Biochemist: The target is an XRE family transcriptional regulator from Actinomycetes: MINARRRRFGAYLARLRRDARKSQRQLAEMLCQVSGTASVTRHEVSRRERGERVPDVWLSAPAKARALYLDRVAWAHTKAGNASSAMRTLSEAHEVMATEGSQEAPDWAYWVSSEELDVMDARVYTELRRPLRAVPLLKEVLSRYDPTHTRELALYLSWLAVALADANEPEEAASTAGRLLHLTADFPSDRTAKRGRFVLAKLEPYREVPEVREVLDMHTV

The starting minibinder is: PSSKYYFIIIIFQEFDDALVDEVAEVKKESKKKGESKSKISEKIVDKALKINEIFFEFLFEFFS

Predicted complex (target, then binder):
């Protein structure tokens, strides 16, 4: 079981590396720069996997790491259709940051802020079909986002386009989809291409709207 | 923000999106078996939390 978990995780890392267009050397260099200590943290994981759950251990982790973990728990509930559990868990992540966010964080979590939690909130709201909550958060994030980070920008635009379509704003959703597809044409990846196809599928019911028809016709075979 | 920061954000986002593929596989297998919606939901949460455990174990072991 542990070896199968390691193989699956290795496959995820290889896919993430290829999608980010990094060489194995570049990935190794970045991971070494981030890991400032010995590769082994005292984690005692093998004993806990047989009888103890990782969630209990994470309750004692530094605040920023706990908030990131809670975001992933909220995401899991979201994908399972557990809206109440997802929303409660998002609130929990914000509370942890509000009360304990000044705690020193691991190198991989130092960047966590209320703004980054807002991005996860918006992704959860979009997936739960709560566009009136999702749209304002995504617009705020995008108004501050560094336009040179095109892959992240494309992903955030894809969430906004879906939320706008769900909010019955097909003209703006089409405009947003056009921006997304323009960015990904110059910097293609499997994940942004998949997001682009998903956004176009969400627009299909609005084909009668001229702006939507134009985007769909321009980007179909 | 540094290039390390954006790389870490990409890792988290890619990992979250990879869950979508795992959910699709759980749903396909459950259709073949005729499983209920509540059973499918339980399997999705269980799978997602196990993947999150592996991911966070990696982060603490490798980056700490």
């Amino acid at each position: 079981m542990i070896n199968a978990r390691r193989r699956r995780f290795g496959a995820y890392l290889a896919r993430l590396r290829r999608d980010a267009r990094k060489s194995q050397r570049q990935l190794a260099e970045m991971l070494c720069q981030v890991s400032g200590t010995a590769s082994v943290t005292r984690h005692e994981v093998s004993r806990r996997e047989r009888g103890e759950r990782v969630p209990d251990v994470w309750l004692s982790a530094p605040a920023k790491a706990r908030a990131l973990y809670l975001d992933r728990v909220a995401w899991a509930h979201t994908k399972a259709g557990n809206a109440s559990s997802a929303m409660r868990t998002l609130s929990e992540a914000h509370e942890v940051m509000a009360t304990e966010g000044s705690q020193e964080a691991p190198d991989w979590a130092y960047w966590v802020s209320s703004e980054e939690l807002d991005v996860m909130d918006a992704r959860v709201y979009t997936e739960l079909r709560r566009p009136l909550r999702a749209v304002p958060l995504l617009k705020e994030v995008l108004s501050r986002y560094d336009p040179t980070h095109t892959r992240e920008l494309a992903l955030y635009l894809s969430w906004l386009a879906v939320a706008l379509a769900d909010a019955n704003e097909p003209e703006e959703a089409a405009s947003t989809a056009g921006r997304l597809l323009h960015l990904t044409a110059d910097f293609p990846s499997d994940r942004t291409a998949k997001r682009g196809r998903f956004v176009l599928a969400k627009l299909e019911p609005y084909r009668e709207v001229p702006e939507v028809r134009e985007v769909l016709d321009m980007h179909t075979v | 923000p540094s290039s390390k920061y954006y790389f870490i954000i990409i890792i988290f986002q890619e990992f979250d999106d990879a869950l979508v593929d795992e959910v699709a596989e759980v749903k396909k297998e459950s259709k073949k078996k005729g499983e209920s919606k509540s059973k499918i939901s339980e399997k999705i949460v269980d799978k997602a939390l196990k993947i999150n455990e592996i991911f966070f174990e990696f982060l603490f072991e490798f980056f700490s």

All structures and outcomes here are computed predictions, untested by experiment.

Step one, true or false: with K4R, F7L and E61P, the binder is predicted to bind less well than the starting design, our reference.

Structural biologist: True, far less well, and no reliable pose emerges. In the reference, binder Lys4 rests on target Val34 and binder Phe7 on target Leu27 and Met30, while binder Glu61 hardly makes contact. Proline may disrupt the second helix, but the changes can't be separated.

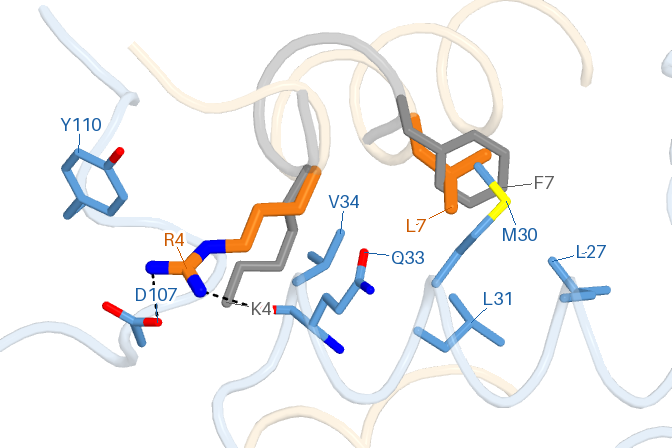
F7L and K4R near target Leu27, Met30 and Val34, with old side chains gray, new ones orange and target residues blue. Here and below, any dashes link polar atoms that lie close in one sampled model; the text counts only contacts that most of the models share.

Biochemist: Good or bad for predicted binding: E14L?

Structural biologist: Bad. Glu14, in the binder's first helix, packs against target Leu16 and forms a salt bridge with Arg191. Leucine can't pair with that charge and only grazes target Tyr12. The binder shifts, losing some packing on the target's Trp108 and Trp111.

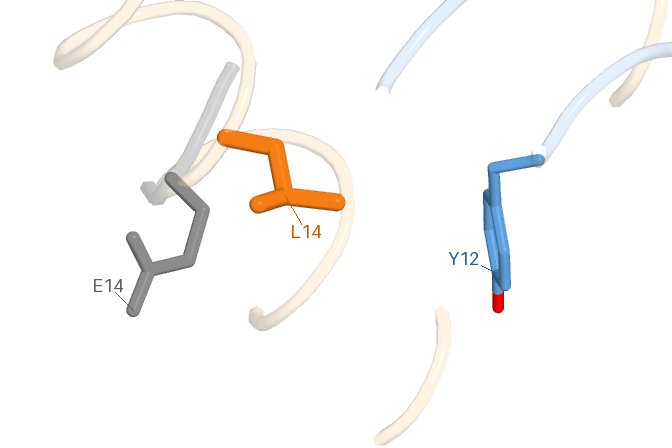
E14L near target Tyr12, with the old binder overlaid on the new pose.

Biochemist: Is the V45P, L49G, E61I variant predicted to bind worse than the reference?

Structural biologist: Yes, far worse, with no dependable pose. The binder's Val45 and Leu49 normally lie against target His77 and Val73, whereas its Glu61 contributes little contact. Proline and glycine both tend to destabilize helices, so the second helix may suffer.

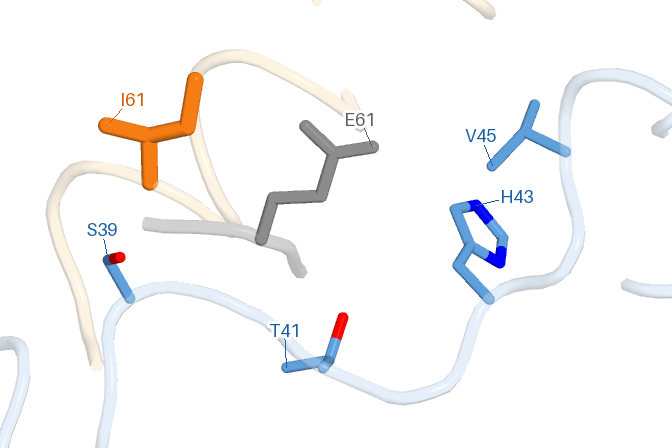
E61I near target Thr41, His43 and Val45, overlaid on the earlier pose.

Biochemist: True or false: F12L, I44Y and E53D weaken predicted binding.

Structural biologist: True. Binder Phe12 sits among target Leu68, Arg72, Trp108 and Trp111, and leucine loses Trp108. Binder Tyr44 adds packing on target Ala76 and Lys79, and binder Asp53 hydrogen-bonds to target Tyr69, yet those gains apparently don't compensate.

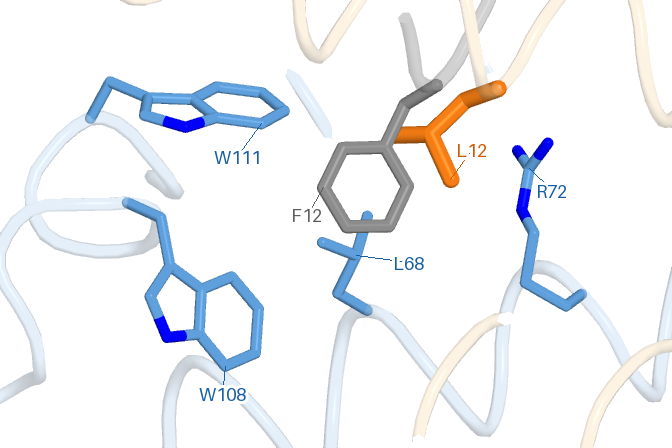
F12L among target Leu68, Arg72, Trp108 and Trp111.

Biochemist: Is I54N good or bad for predicted binding?

Structural biologist: Good, and it becomes the reference. Ile54, in the binder's second helix, packs on target Arg5 and Phe9, while asparagine merely brushes Arg48. Elsewhere, binder Gln13 gains a hydrogen bond to target Arg191. A polar residue may suit this arginine-rich edge, though the contacts don't clearly explain the gain.

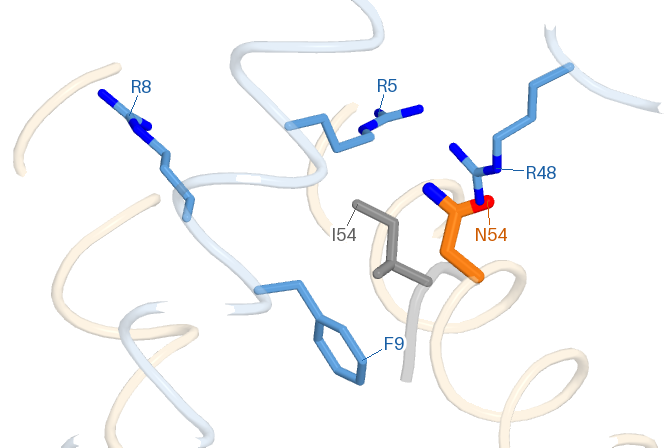
I54N near target Arg5, Arg8, Phe9 and Arg48.

Biochemist: Is the Y5E, I9R, Q13E variant worse in the predictions?

Structural biologist: No, it is better, and all three carry forward into the reference. Binder Arg9 keeps isoleucine's packing on target Trp111 and adds a salt bridge to Glu116. Binder Glu13 replaces a hydrogen bond with salt bridges to target Arg151 and Arg191, despite nearby Glu152. Binder Glu5 retains target Trp111 but loses Tyr110. Matching charges plausibly helps, though no single change can take the credit.

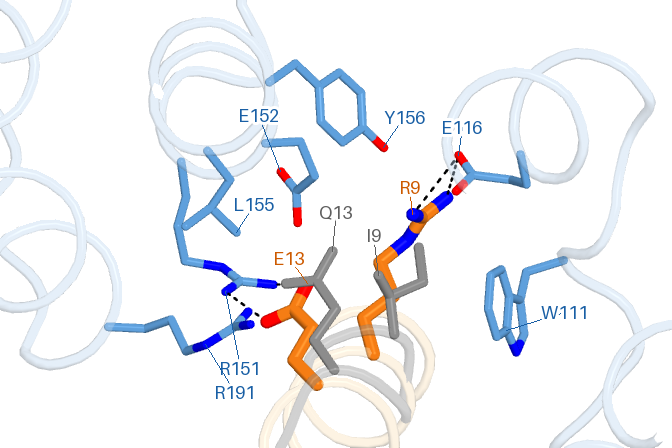
Q13E and I9R with target Trp111, Glu116, Arg151, Glu152 and Arg191.

Biochemist: True or false: with V20M, E22L and K47R, predicted binding falls below the reference.

Structural biologist: False; it is about the same, so the reference stays. Binder Met20 covers target Trp75 and Lys79 as valine does. Binder Leu22 gives up glutamate's contacts with target Tyr12 and Arg15, and position 47 makes no lasting contact either way. The pose shifts, but the Arg15 salt bridge looks dispensable.

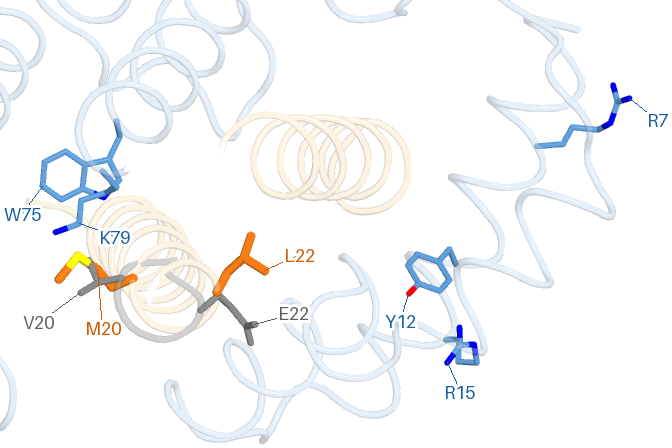
V20M and E22L near target Tyr12, Arg15, Trp75 and Lys79.

Biochemist: Good or bad for modelled binding: R9K, V20D and I51V?

Structural biologist: Neither, and they aren't kept. Binder Lys9 preserves the packing and the salt bridge to target Glu116, suggesting either positive side chain serves. Binder Asp20 trades packing for a hydrogen bond to target Trp75, and binder Val51 loses isoleucine's contact with target Tyr12.

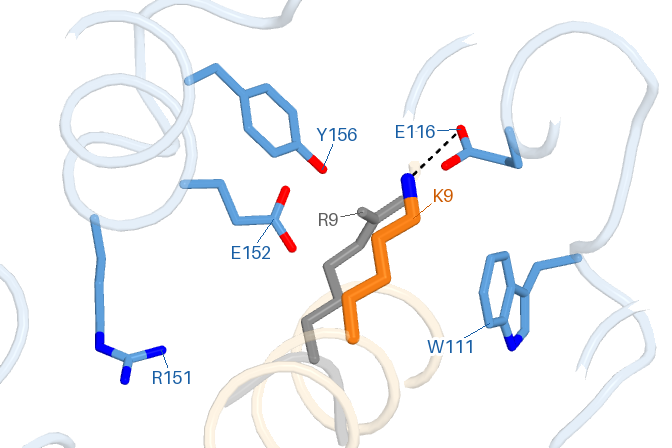
R9K beside target Trp111, Glu116 and Glu152.

Biochemist: Is the F15Y, I44T, F62V variant expected to bind worse?

Structural biologist: Yes, much worse. Binder Tyr15 keeps target Arg72 and adds Tyr12, and binder Thr44 still meets target Ala80. The clearest loss is near the end of the second helix, where Phe62 packs on target Leu31 and the shorter valine doesn't. That is a possible cause, though it isn't isolated.

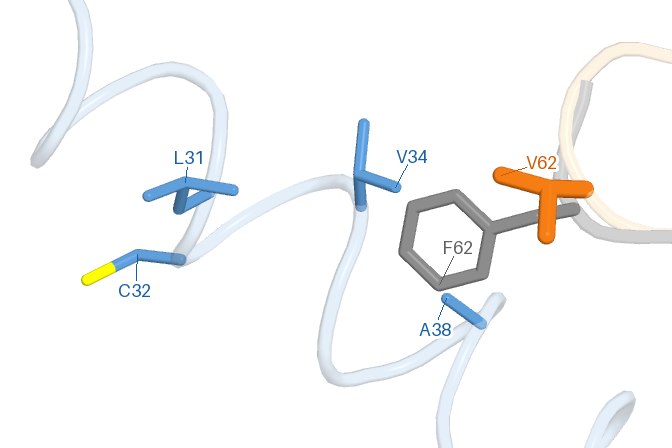
F62V near target Leu31, Cys32 and Val34.

Biochemist: True or false: I44Q, N54F and S64P lower the predicted affinity.

Structural biologist: True, by a wide margin. Binder Gln44 still touches target Ala80, position 54 meets target Phe9 in both this variant and the reference, and the binder's terminal Ser64 has little contact to lose. Binder Asp16 drops a backbone hydrogen bond to target Trp75, but the contacts hardly explain so large a decline.

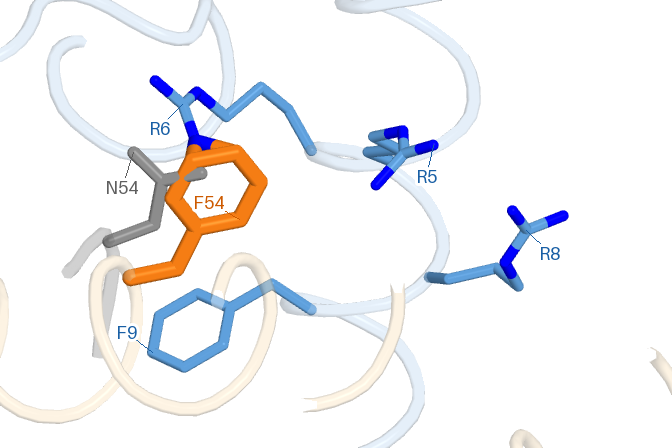
N54F near target Arg5, Arg8 and Phe9.

Biochemist: Good or bad in the predictions: A18P, K27R and F56K?

Structural biologist: Very bad, leaving no trustworthy pose. Binder Phe56 normally nestles among target Leu68, Tyr69, Arg72 and Trp108, where lysine would bring a charge into largely hydrophobic surroundings. Proline replaces the binder's helical Ala18, which touches target Tyr12. Either could be damaging, while binder Lys27 is only peripheral.

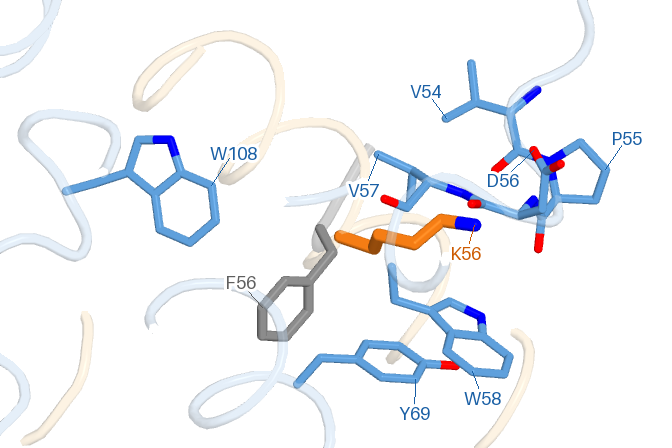
F56K near target Trp58, Tyr69 and Trp108, overlaid on the earlier pose.

Biochemist: Does the D17E, I44L, F62I variant have worse predicted binding?

Structural biologist: Yes, far worse, conservative as it looks. Binder Glu17 keeps the salt bridge to target Arg191, and binder Leu44 stays on target Ala80. But Ile62, like valine earlier, loses target Leu31, and the binder's Ser41 and Asn52 lose hydrogen bonds to the target backbone. Small, branched side chains may be poor substitutes for Phe62.

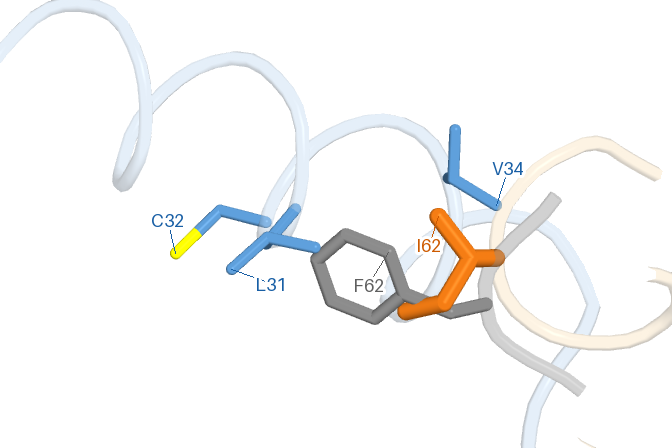
F62I near target Leu31, Cys32 and Val34.

Biochemist: True or false: with F12I alone, the binder is predicted to bind less well.

Structural biologist: True. Like leucine, isoleucine keeps target Leu68, Arg72 and Trp111 but misses Trp108. The binder shifts, and its first helix loses packing on target Met30 and Val34. This change stands alone, so it is firmer evidence that the pocket prefers a broad aromatic ring.

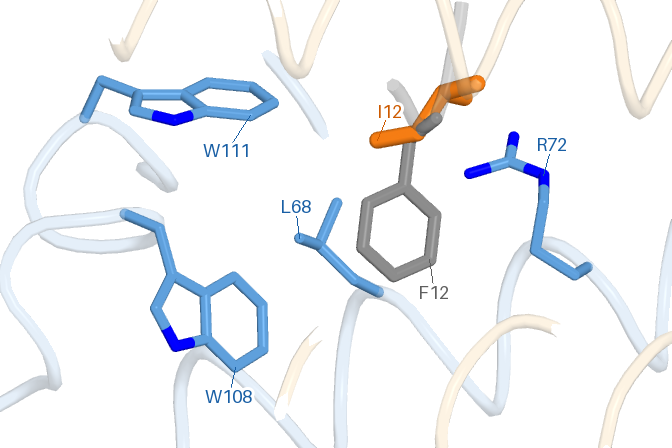
F12I among target Leu68, Arg72, Trp108 and Trp111.

Biochemist: Are E13P, K27R and E57F good or bad for predicted binding?

Structural biologist: Very bad. Binder Pro13 forfeits the salt bridges to target Arg151 and Arg191 and probably distorts the first helix. Binder Arg27 gains a hydrogen bond to the backbone of target Lys79, position 57 moves from target Val54 to Arg48, and the pose shifts. I suspect the proline most.

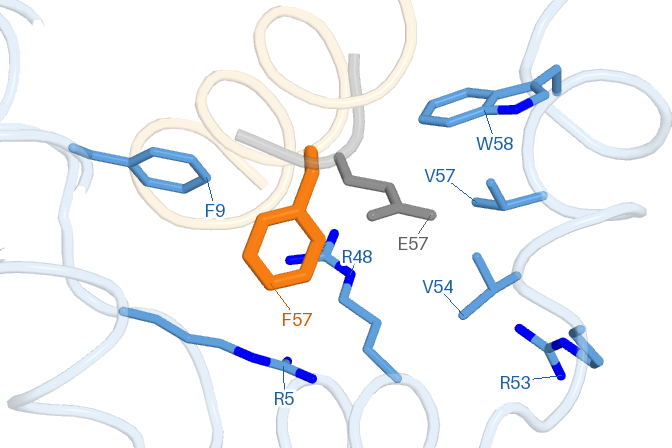
E57F near target Arg48, Val54 and Trp58.

Biochemist: Is the I10E, F56V, F62Q variant a worse binder in the predictions?

Structural biologist: Yes, far worse. Binder Glu10 gains salt bridges to target Arg151 and Arg191. However, binder Val56 loses target Leu68, Arg72 and Trp108, reaching only Trp58 and Tyr69, and binder Gln62 exchanges target Leu31 for a backbone hydrogen bond to Ser35. Extra charge pairs seemingly can't replace that aromatic packing.

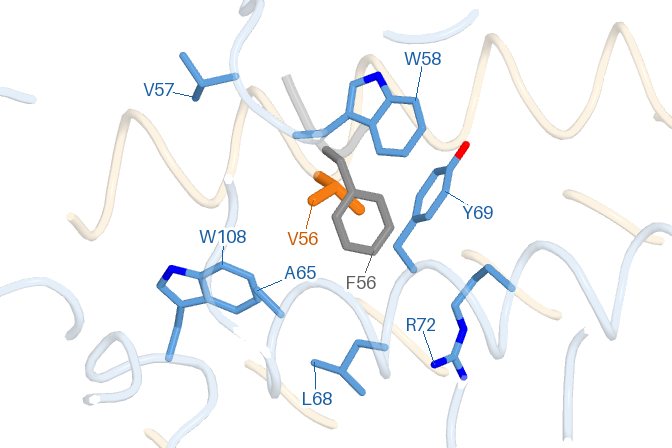
F56V among target Trp58, Leu68, Tyr69, Arg72 and Trp108.

Biochemist: True or false: E14Y, A18P and V45S reduce modelled binding.

Structural biologist: True, sharply, and no convincing pose remains. In the reference, the binder's Glu14, Ala18 and Val45 touch target Leu16, Tyr12 and His77, respectively. Proline again interrupts the first helix, a plausible cause, but both other changes alter interface residues too.

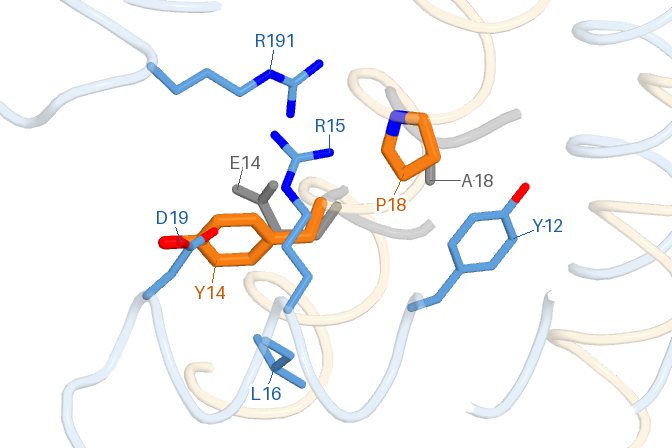
E14Y and A18P near target Tyr12, Leu16 and Arg191.

Biochemist: Good or bad for predicted binding: K4F, F7Y and F12R?

Structural biologist: Very bad. Binder Arg12 pairs with target Glu116 but abandons Leu68 and both tryptophans, and lies near the like charges of Arg72 and Arg123. Binder Phe4 loses lysine's salt bridge to target Asp107, binder Tyr7 leaves target Met30, and the pose shifts. Losing the ring at position 12 probably contributes.

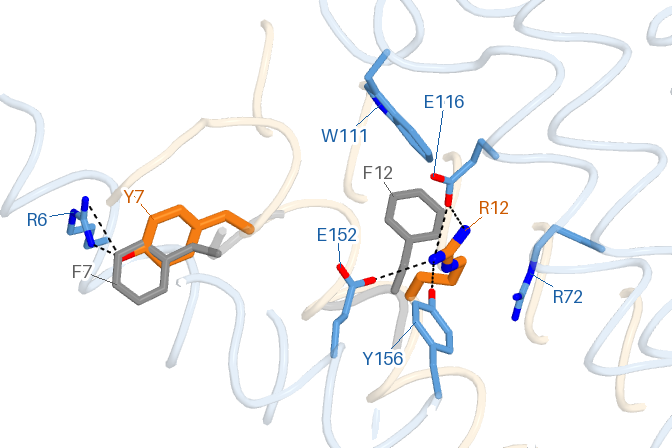
F12R and F7Y near target Arg72, Trp111 and Glu116, with the old binder overlaid on the new pose.

Biochemist: Is the E57F, E61V, F63L variant predicted to bind worse than the reference?

Structural biologist: No, it is better, and it becomes the reference. Where glutamate meets only target Val54, binder Phe57 also packs on Leu31, Arg48 and Trp58. Binder Val61, replacing a barely engaged glutamate, reaches target Leu27 and Leu31. Binder Leu63 keeps target Trp108 but releases Leu31 and Val34. The pose shifts, and the second helix seems to cover this hydrophobic patch more fully. E57F also appears in the poor variant with Pro13, so its company matters.

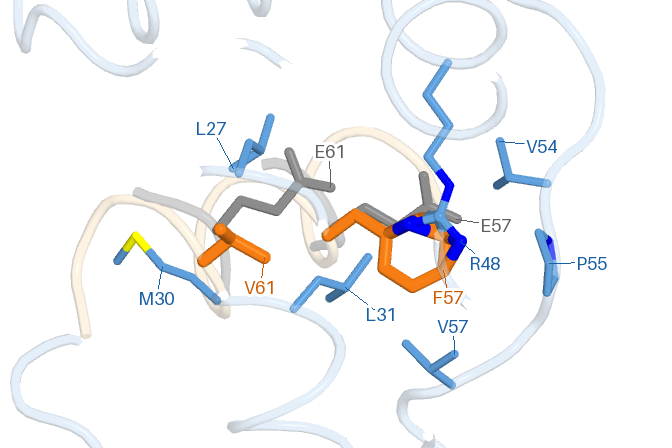
E57F and E61V near target Leu27, Leu31, Arg48 and Val54, with the old binder overlaid on the new pose.

Biochemist: Which design is best overall?

Structural biologist: That one, carrying Y5E, I9R, Q13E, I54N, E57F, E61V and F63L. It is predicted to bind far better than the start, with a confidently modelled interface: PSSKEYFIRIIFEEFDDALVDEVAEVKKESKKKGESKSKISEKIVDKALKINENFFFFLFVFLS

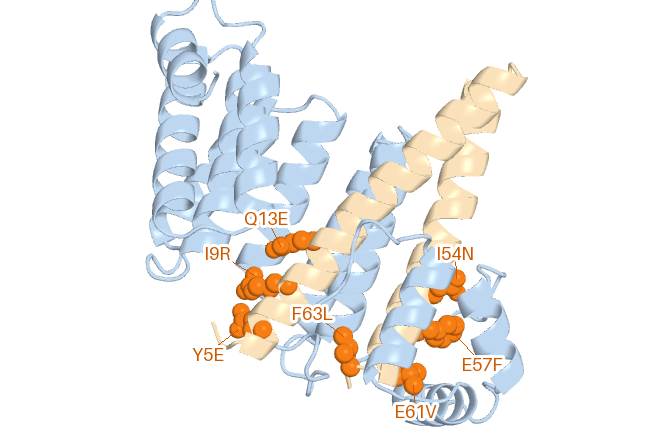
The final complex, with the target pale blue, the binder pale orange and side chains that differ from the start as orange spheres.

Biochemist: So what does this target want from a binder?

Structural biologist: The predictions favor aromatic rings at binder positions 12 and 56, against target Leu68, Arg72 and Trp108. They favor hydrophobic side chains at 57 and 61, over the patch around target Leu31, and asparagine over isoleucine at 54. Phe62 looks worth keeping, although it ends up against target Lys22.

They also favor matched charges along the first helix: arginine or lysine at 9 for target Glu116, and acids at 13 and 17 for target Arg191. Binder Asp16 pairs with target Arg72 and Arg123, and binder Ser41 and Asn52 hydrogen-bond to the target backbone, though no step changes those residues. Binder positions 20, 22 and 47 appear tolerant.

The predictions argue against smaller or charged replacements at 12, 56 and 62, leucine at 14, and proline within either helix. Most of those warnings come from combined changes, so the firmest are the ones against F12I and E14L.